# Fitting a minibinder to a DUF4398 domain-containing protein

How can a small protein grip a surface where nonpolar patches lie among charged side chains? The site on this bacterial DUF4398 domain-containing protein spans an alanine-rich helix, studded with lysines and acids, and a nearby loop bearing an isoleucine. All structures and outcomes here were computed, so every statement about binding is a prediction from a modelled interface.

Target sequence: MIRFTTVSVCMALSLSLAAGCNKAQDEQRKADEARAEADNKVNEANREATDKINAAQAEADKKVADAQANFLKLREDYRHDVTEDLVKVDKSIADLDAKAKTEKGKSKAELDAALPNIRTLRENVATEYRSLELASAITWDDAKGRVNKAVDELKKAIDKVD

Starting minibinder, 81 residues: SPPEEAAEALLEFIAARLGLGEERIRVKRDVRKEVRARGPGISDREIARIVRENVARQTGTSPVELNQLIIEFVEELERRA

In the starting model, binder helix 4 ran along the target helix from K52 to K63, while parts of helices 1, 3 and 4 converged on I138 in the target loop. Each round mutated the best design so far and was compared with it.

## Along helix 4

Round 1 introduced S62E/I71A, which seemed to diminish affinity in the model. Binder S62, in a loop, had made no lasting contact, but I71 had rested against target E59, A60 and K63. The variant could not be placed reliably, perhaps because alanine was too short to cover that patch.

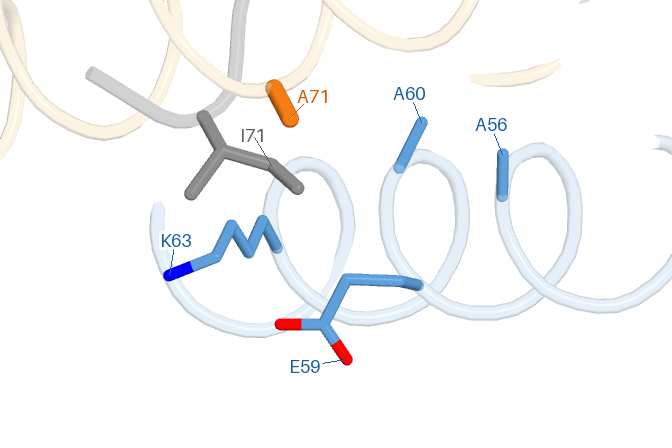
I71A near target A56, E59, A60 and K63, with the old side chain gray, the new one orange and target residues blue. In every panel, a dashed line is a polar contact in that particular model; some don't hold up in repeat predictions, and the text doesn't count them.

Round 2 tried P63Y/F73W, which, put simply, was predicted to make the binder stick less tightly. Binder P63 had touched target I53, and F73 had touched I138. No dependable complex emerged, so crowding by the larger rings was only a possible explanation.

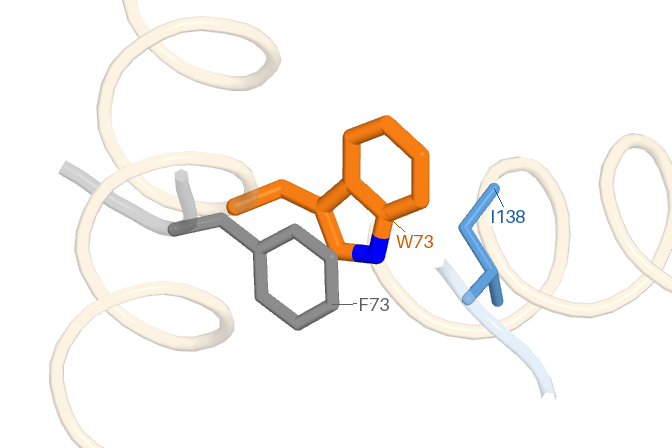
F73W beside target I138.

As a result of E78N/R80K in round 3, predicted affinity was lost. Binder E78 had only grazed target K63 and A67, and R80 had brushed D141. Such marginal contacts did not explain why the binding mode became uncertain.

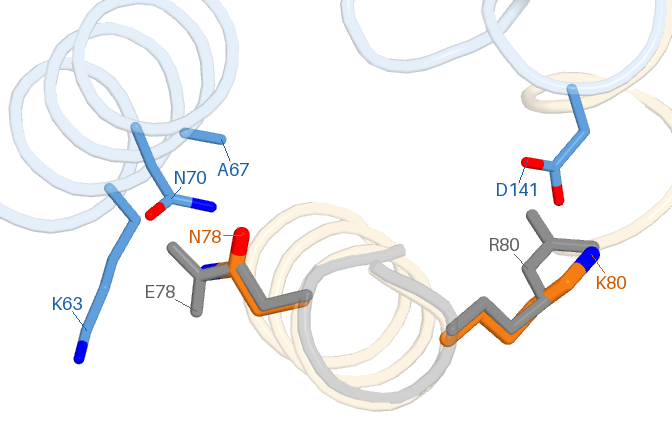
E78N and R80K with target K63, A67, N70 and D141.

## The target loop and adjoining helix

In round 4, P2D/A6E/D44S/V74I seemed to lower the computed affinity. Binder P2 and A6 had lain against target T139 and I138, D44 had hydrogen-bonded to S136 and the A137 backbone, and V74 had met K63. The model found no convincing placement, possibly because acids now occupied formerly nonpolar contacts.

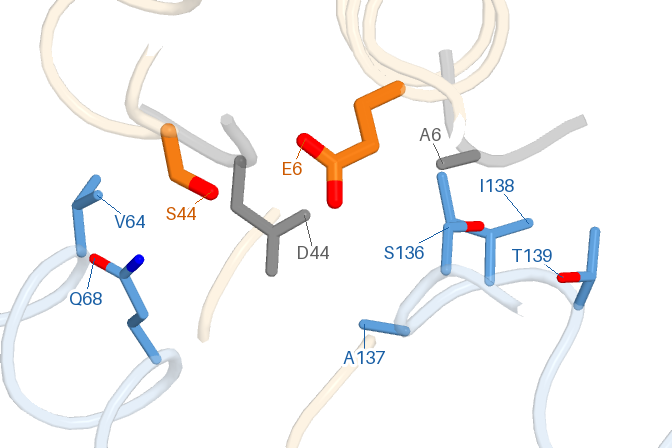
D44S and A6E with target V64, Q68 and S136 to T139.

Round 5 brought A6Q/D44W/V64W/L77Y, and the binder was expected to hold less tightly. Binder A6, D44 and L77 had surrounded target I138, while V64 had met K52, I53 and A56. Every replacement was larger and might have obstructed the fit, but the complex was too uncertain to tell.

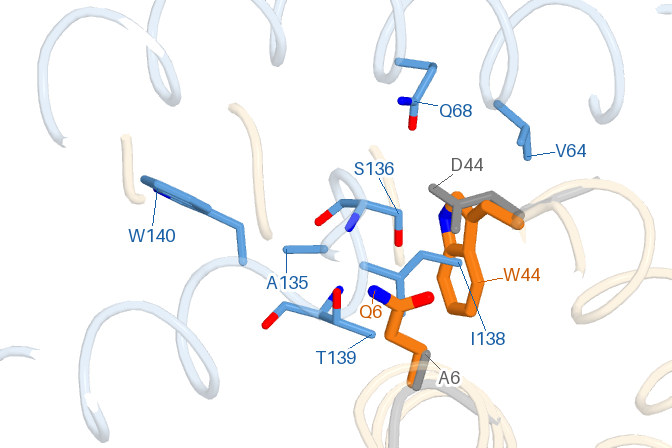
D44W and A6Q laid onto the earlier design's pose, near target Q68, S136, I138 and T139.

With D44F/V64L/V74I in round 6, predicted affinity fell. Phenylalanine removed binder D44's capacity for side-chain hydrogen bonds to the target loop, while the other mutations enlarged contacts on helix 4. No trustworthy arrangement resulted, and no single mutation could be blamed. The starting design remained the best so far.

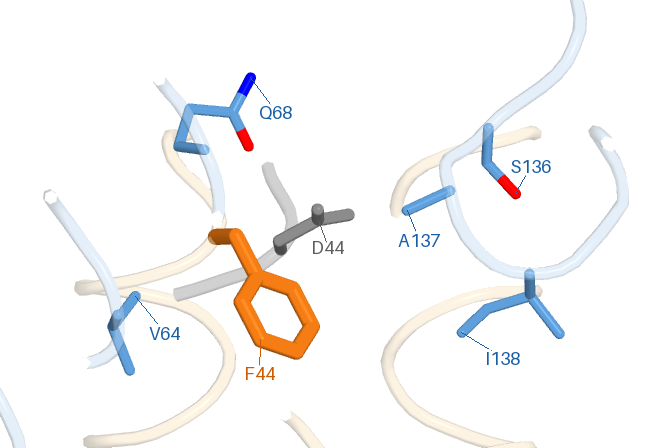
D44F with target V64, Q68, S136, A137 and I138.

Round 7 tested R45V/L77F, which seemed to enhance modelled affinity greatly. On helix 3, binder R45 had touched only target D61, whereas valine met D61, V64 and A65. F77 reached target A137 as well as I138. Binder D44 left I138 and gained a backbone hydrogen bond to Q68, and A9 replaced A6 against I138.

A compact nonpolar side chain plausibly let helix 3 settle against the target's valine and alanine, although the two mutations were not tested separately. Both were carried forward.

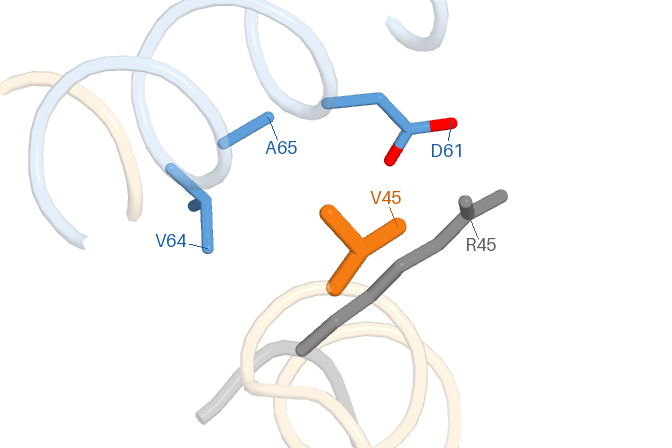
R45V with target D61, V64 and A65.

Put simply, E5Q/D44F/R49L/E78H in round 8 made the predicted grip much looser. Binder E5 had contacted target T139, D44 had met Q68, and E78 had skimmed A67 and N70. R49 had formed a salt bridge with target D61, which leucine could not replace. That loss may have contributed, though the variant's position was unresolved.

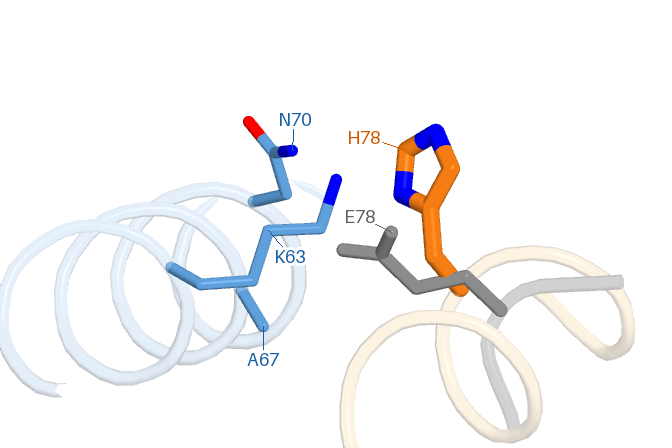
E78H laid onto the earlier design's pose, with target K63, A67 and N70.

As a result of P2V/A48L/F77A in round 9, much predicted affinity was lost, along with any clear binding mode. Binder P2 had sat against target L134 and S136, and A48 just within reach of V64. Leucine may have crowded the latter spot, while alanine at 77 probably left target A137 and I138 less covered.

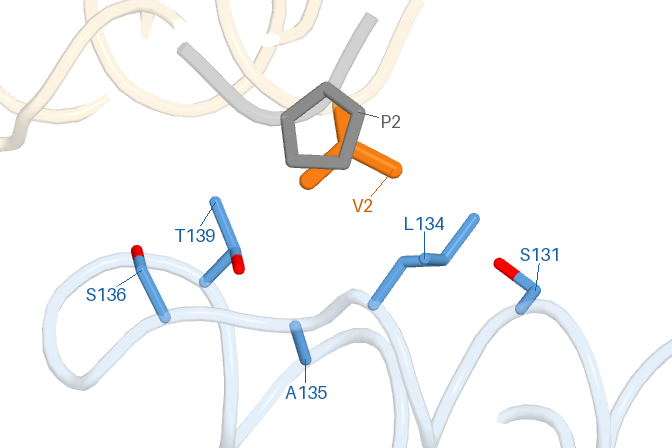
P2V with target S131, L134, A135, S136 and T139.

## Charged neighbours and the flank of helix 4

In round 10, R49Y/E75A seemed to diminish computed affinity sharply. Binder R49 had paired with target D61, and E75 with K63. Neutral replacements could sustain neither salt bridge, a likely reason that no reliable complex formed in the model.

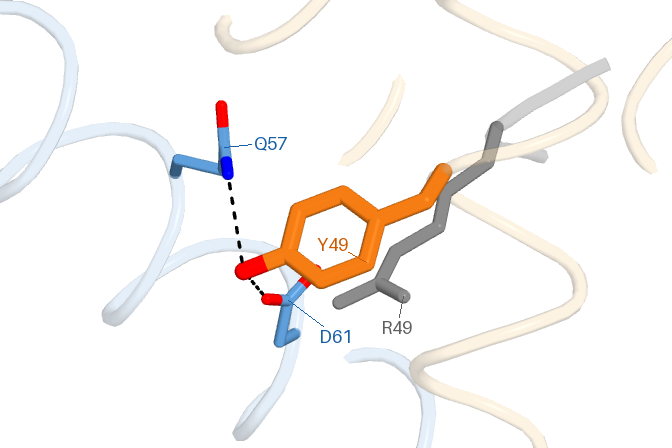
R49Y with target Q57 and D61.

Round 11 made V45R/N67I/F77L, and the binder was predicted to stick far less tightly. This restored the starting residues at 45 and 77 and replaced binder N67, which had lain over target A56, Q57 and A60. The placement was doubtful, and the cost of reversing round 7 could not be separated from that of the branched isoleucine.

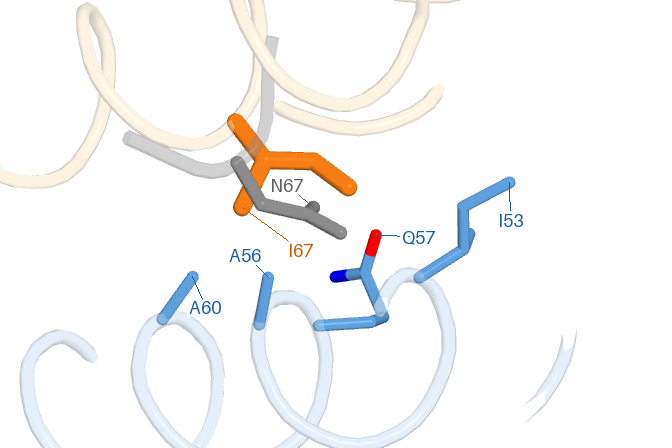
N67I with target I53, A56, Q57 and A60.

With A56G/I71R/E78R in round 12, predicted affinity dropped steeply and no credible pose remained. Binder A56 had no regular target contact, but glycine could have destabilized helix 3. Arginine replaced I71, which had contacted target K63, and E78, at the fringe of A67 and N70. Repulsion from that lysine was another possible cost.

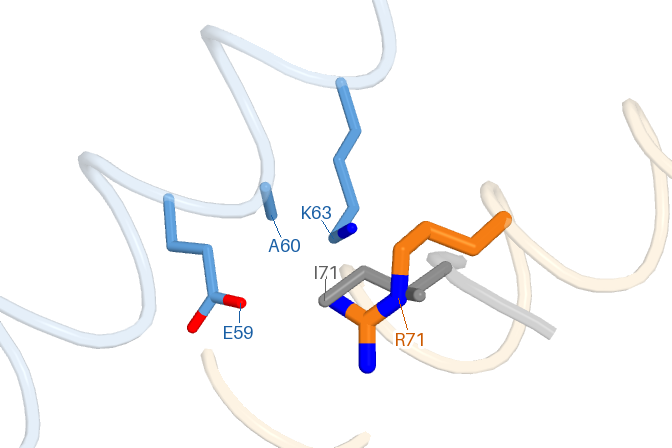
I71R with target E59, A60 and K63.

Round 13 combined D44F/V74I/F77L/A81L, which seemed to enhance affinity in the model. Binder F44 kept the backbone hydrogen bond to target Q68 and added contact with A67 and A137. I74 extended valine's reach from target K63 and V64 to A67, while L77 still covered A137 and I138. At the binder's C terminus, L81 met target F71 and W140, where alanine had made no steady contact.

Broader nonpolar coverage was the likely benefit, and all four mutations were kept. D44F, V74I and F77L had each appeared in weaker variants, showing how little a combined result says about one mutation.

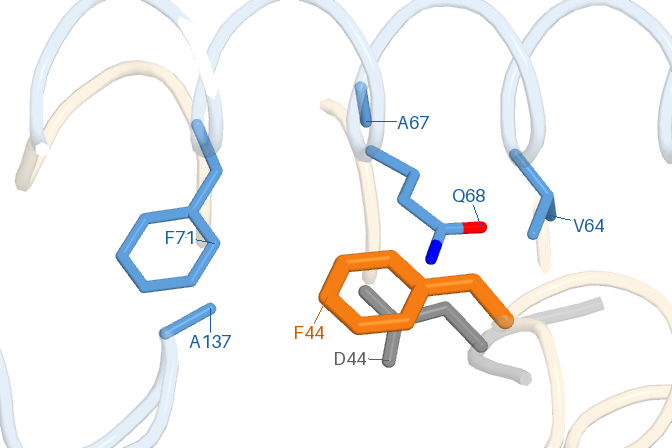
D44F with target V64, A67, Q68, F71 and A137.

## Around the start of helix 4

Put simply, V45A/P63H in round 14 left the binder with a far weaker predicted hold and no well-defined position. Alanine probably could not fill the space binder V45 had occupied against target D61, V64 and A65. Histidine also replaced the proline touching target I53, so either could have been responsible.

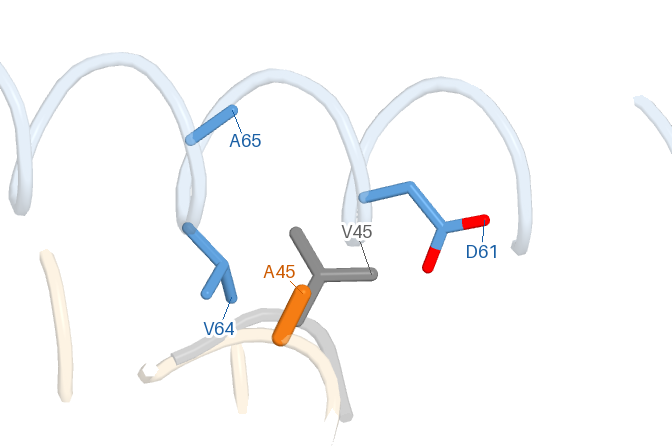
V45A with target D61, V64 and A65.

As a result of P63H/N67Y in round 15, a great deal of modelled affinity was lost. Binder Y67 retained asparagine's contacts with target A56, Q57 and A60 and added a hydrogen bond to Q57. However, H63 lost touch with I53, and binder R52 lost its contact with Q57 and salt bridge to D61. The new bond apparently did not repay those losses.

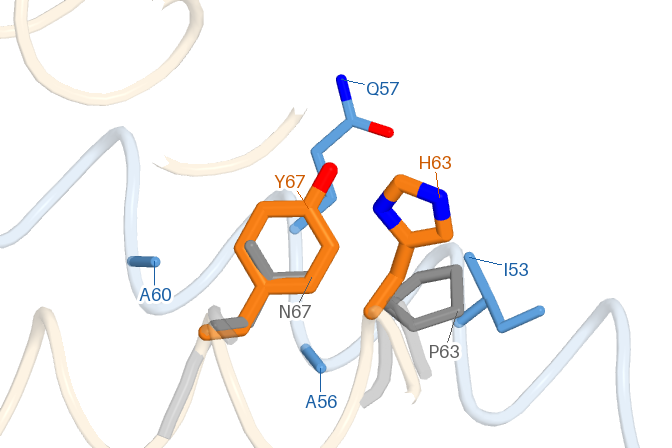
N67Y and P63H with target I53, A56, Q57 and A60.

In round 16, E8R/V64L/N67Y seemed to diminish predicted affinity markedly. Binder position 8 stayed clear of the target, L64 added K52 to valine's contact with I53, and Y67 again hydrogen-bonded to Q57. Farther away, hydrogen bonds from binder E5 to target S136 and from the F44 backbone to Q68 disappeared. Tyrosine, shared with round 15, may have been bulky enough to shift the whole binder.

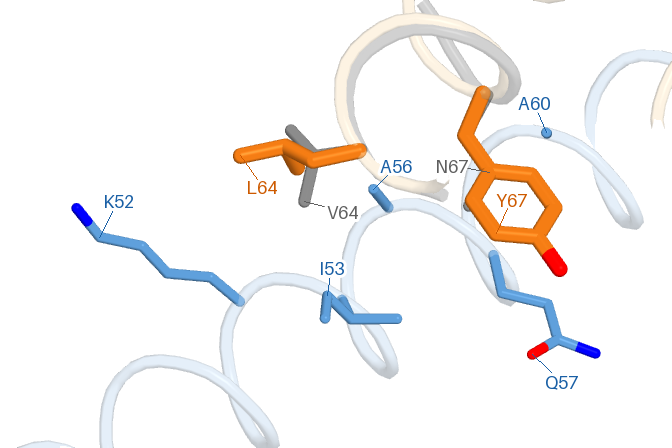
N67Y and V64L with target K52, I53, A56, Q57 and A60.

Round 17 introduced A6I/V64L/E75D, which, put simply, was predicted to make the binder stick more tightly. Binder I6 settled against target I138, which alanine had scarcely reached, although F73 lost its contact there. L64 again spanned target K52 and I53, and the shorter D75 preserved the salt bridge to K63. Modest nonpolar growth at both patches plausibly helped, and the mutations were kept together.

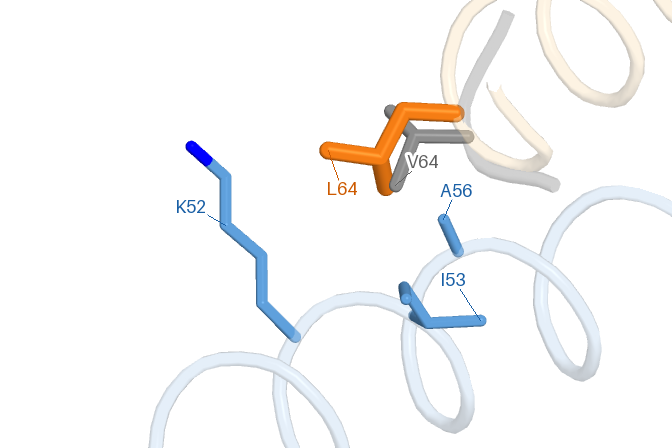
V64L with target K52, I53 and A56.

## What this target wants from a binder

The round 17 design was the best overall, with a confidently modelled interface and far stronger predicted binding than the start. It carried A6I/D44F/R45V/V64L/V74I/E75D/A81L.

Final sequence: SPPEEIAEALLEFIAARLGLGEERIRVKRDVRKEVRARGPGISFVEIARIVRENVARQTGTSPLELNQLIIEFIDELERRL

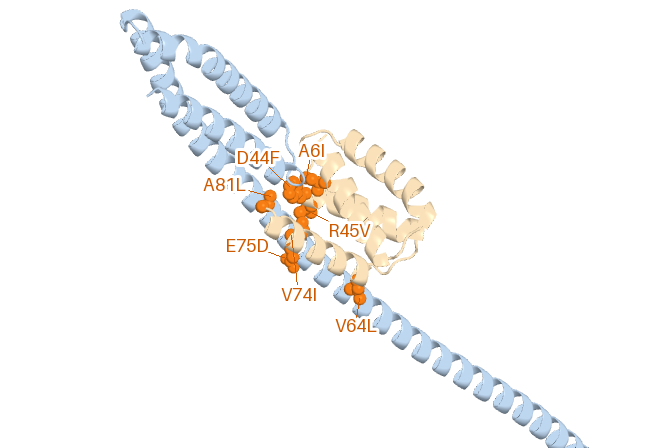
The final complex, with the target pale blue, the binder pale orange and side chains that differ from the start as orange spheres.

The predictions favored a nonpolar centre, with binder V45 against target V64 and A65, F44 beside Q68 and A137, and I74 over V64 and A67. Aliphatic side chains at binder positions 6, 9 and 77 covered target I138, and L81 reached F71 and W140. Along the target helix, the favored design retained P63, the compact N67 and nonpolar I71, with leucine at 64.

Polar partners bordered these patches: binder R49 paired with target D61, an acid at 75 with K63, R52 with Q57, and E5 with S136. The predictions disfavored variants that neutralized binder 49 or 75, put alanine at 45, 71 or 77, placed arginine at 45 or 71, replaced P63, or enlarged N67. Because mutations always came in groups, these preferences applied most securely to the combinations tested.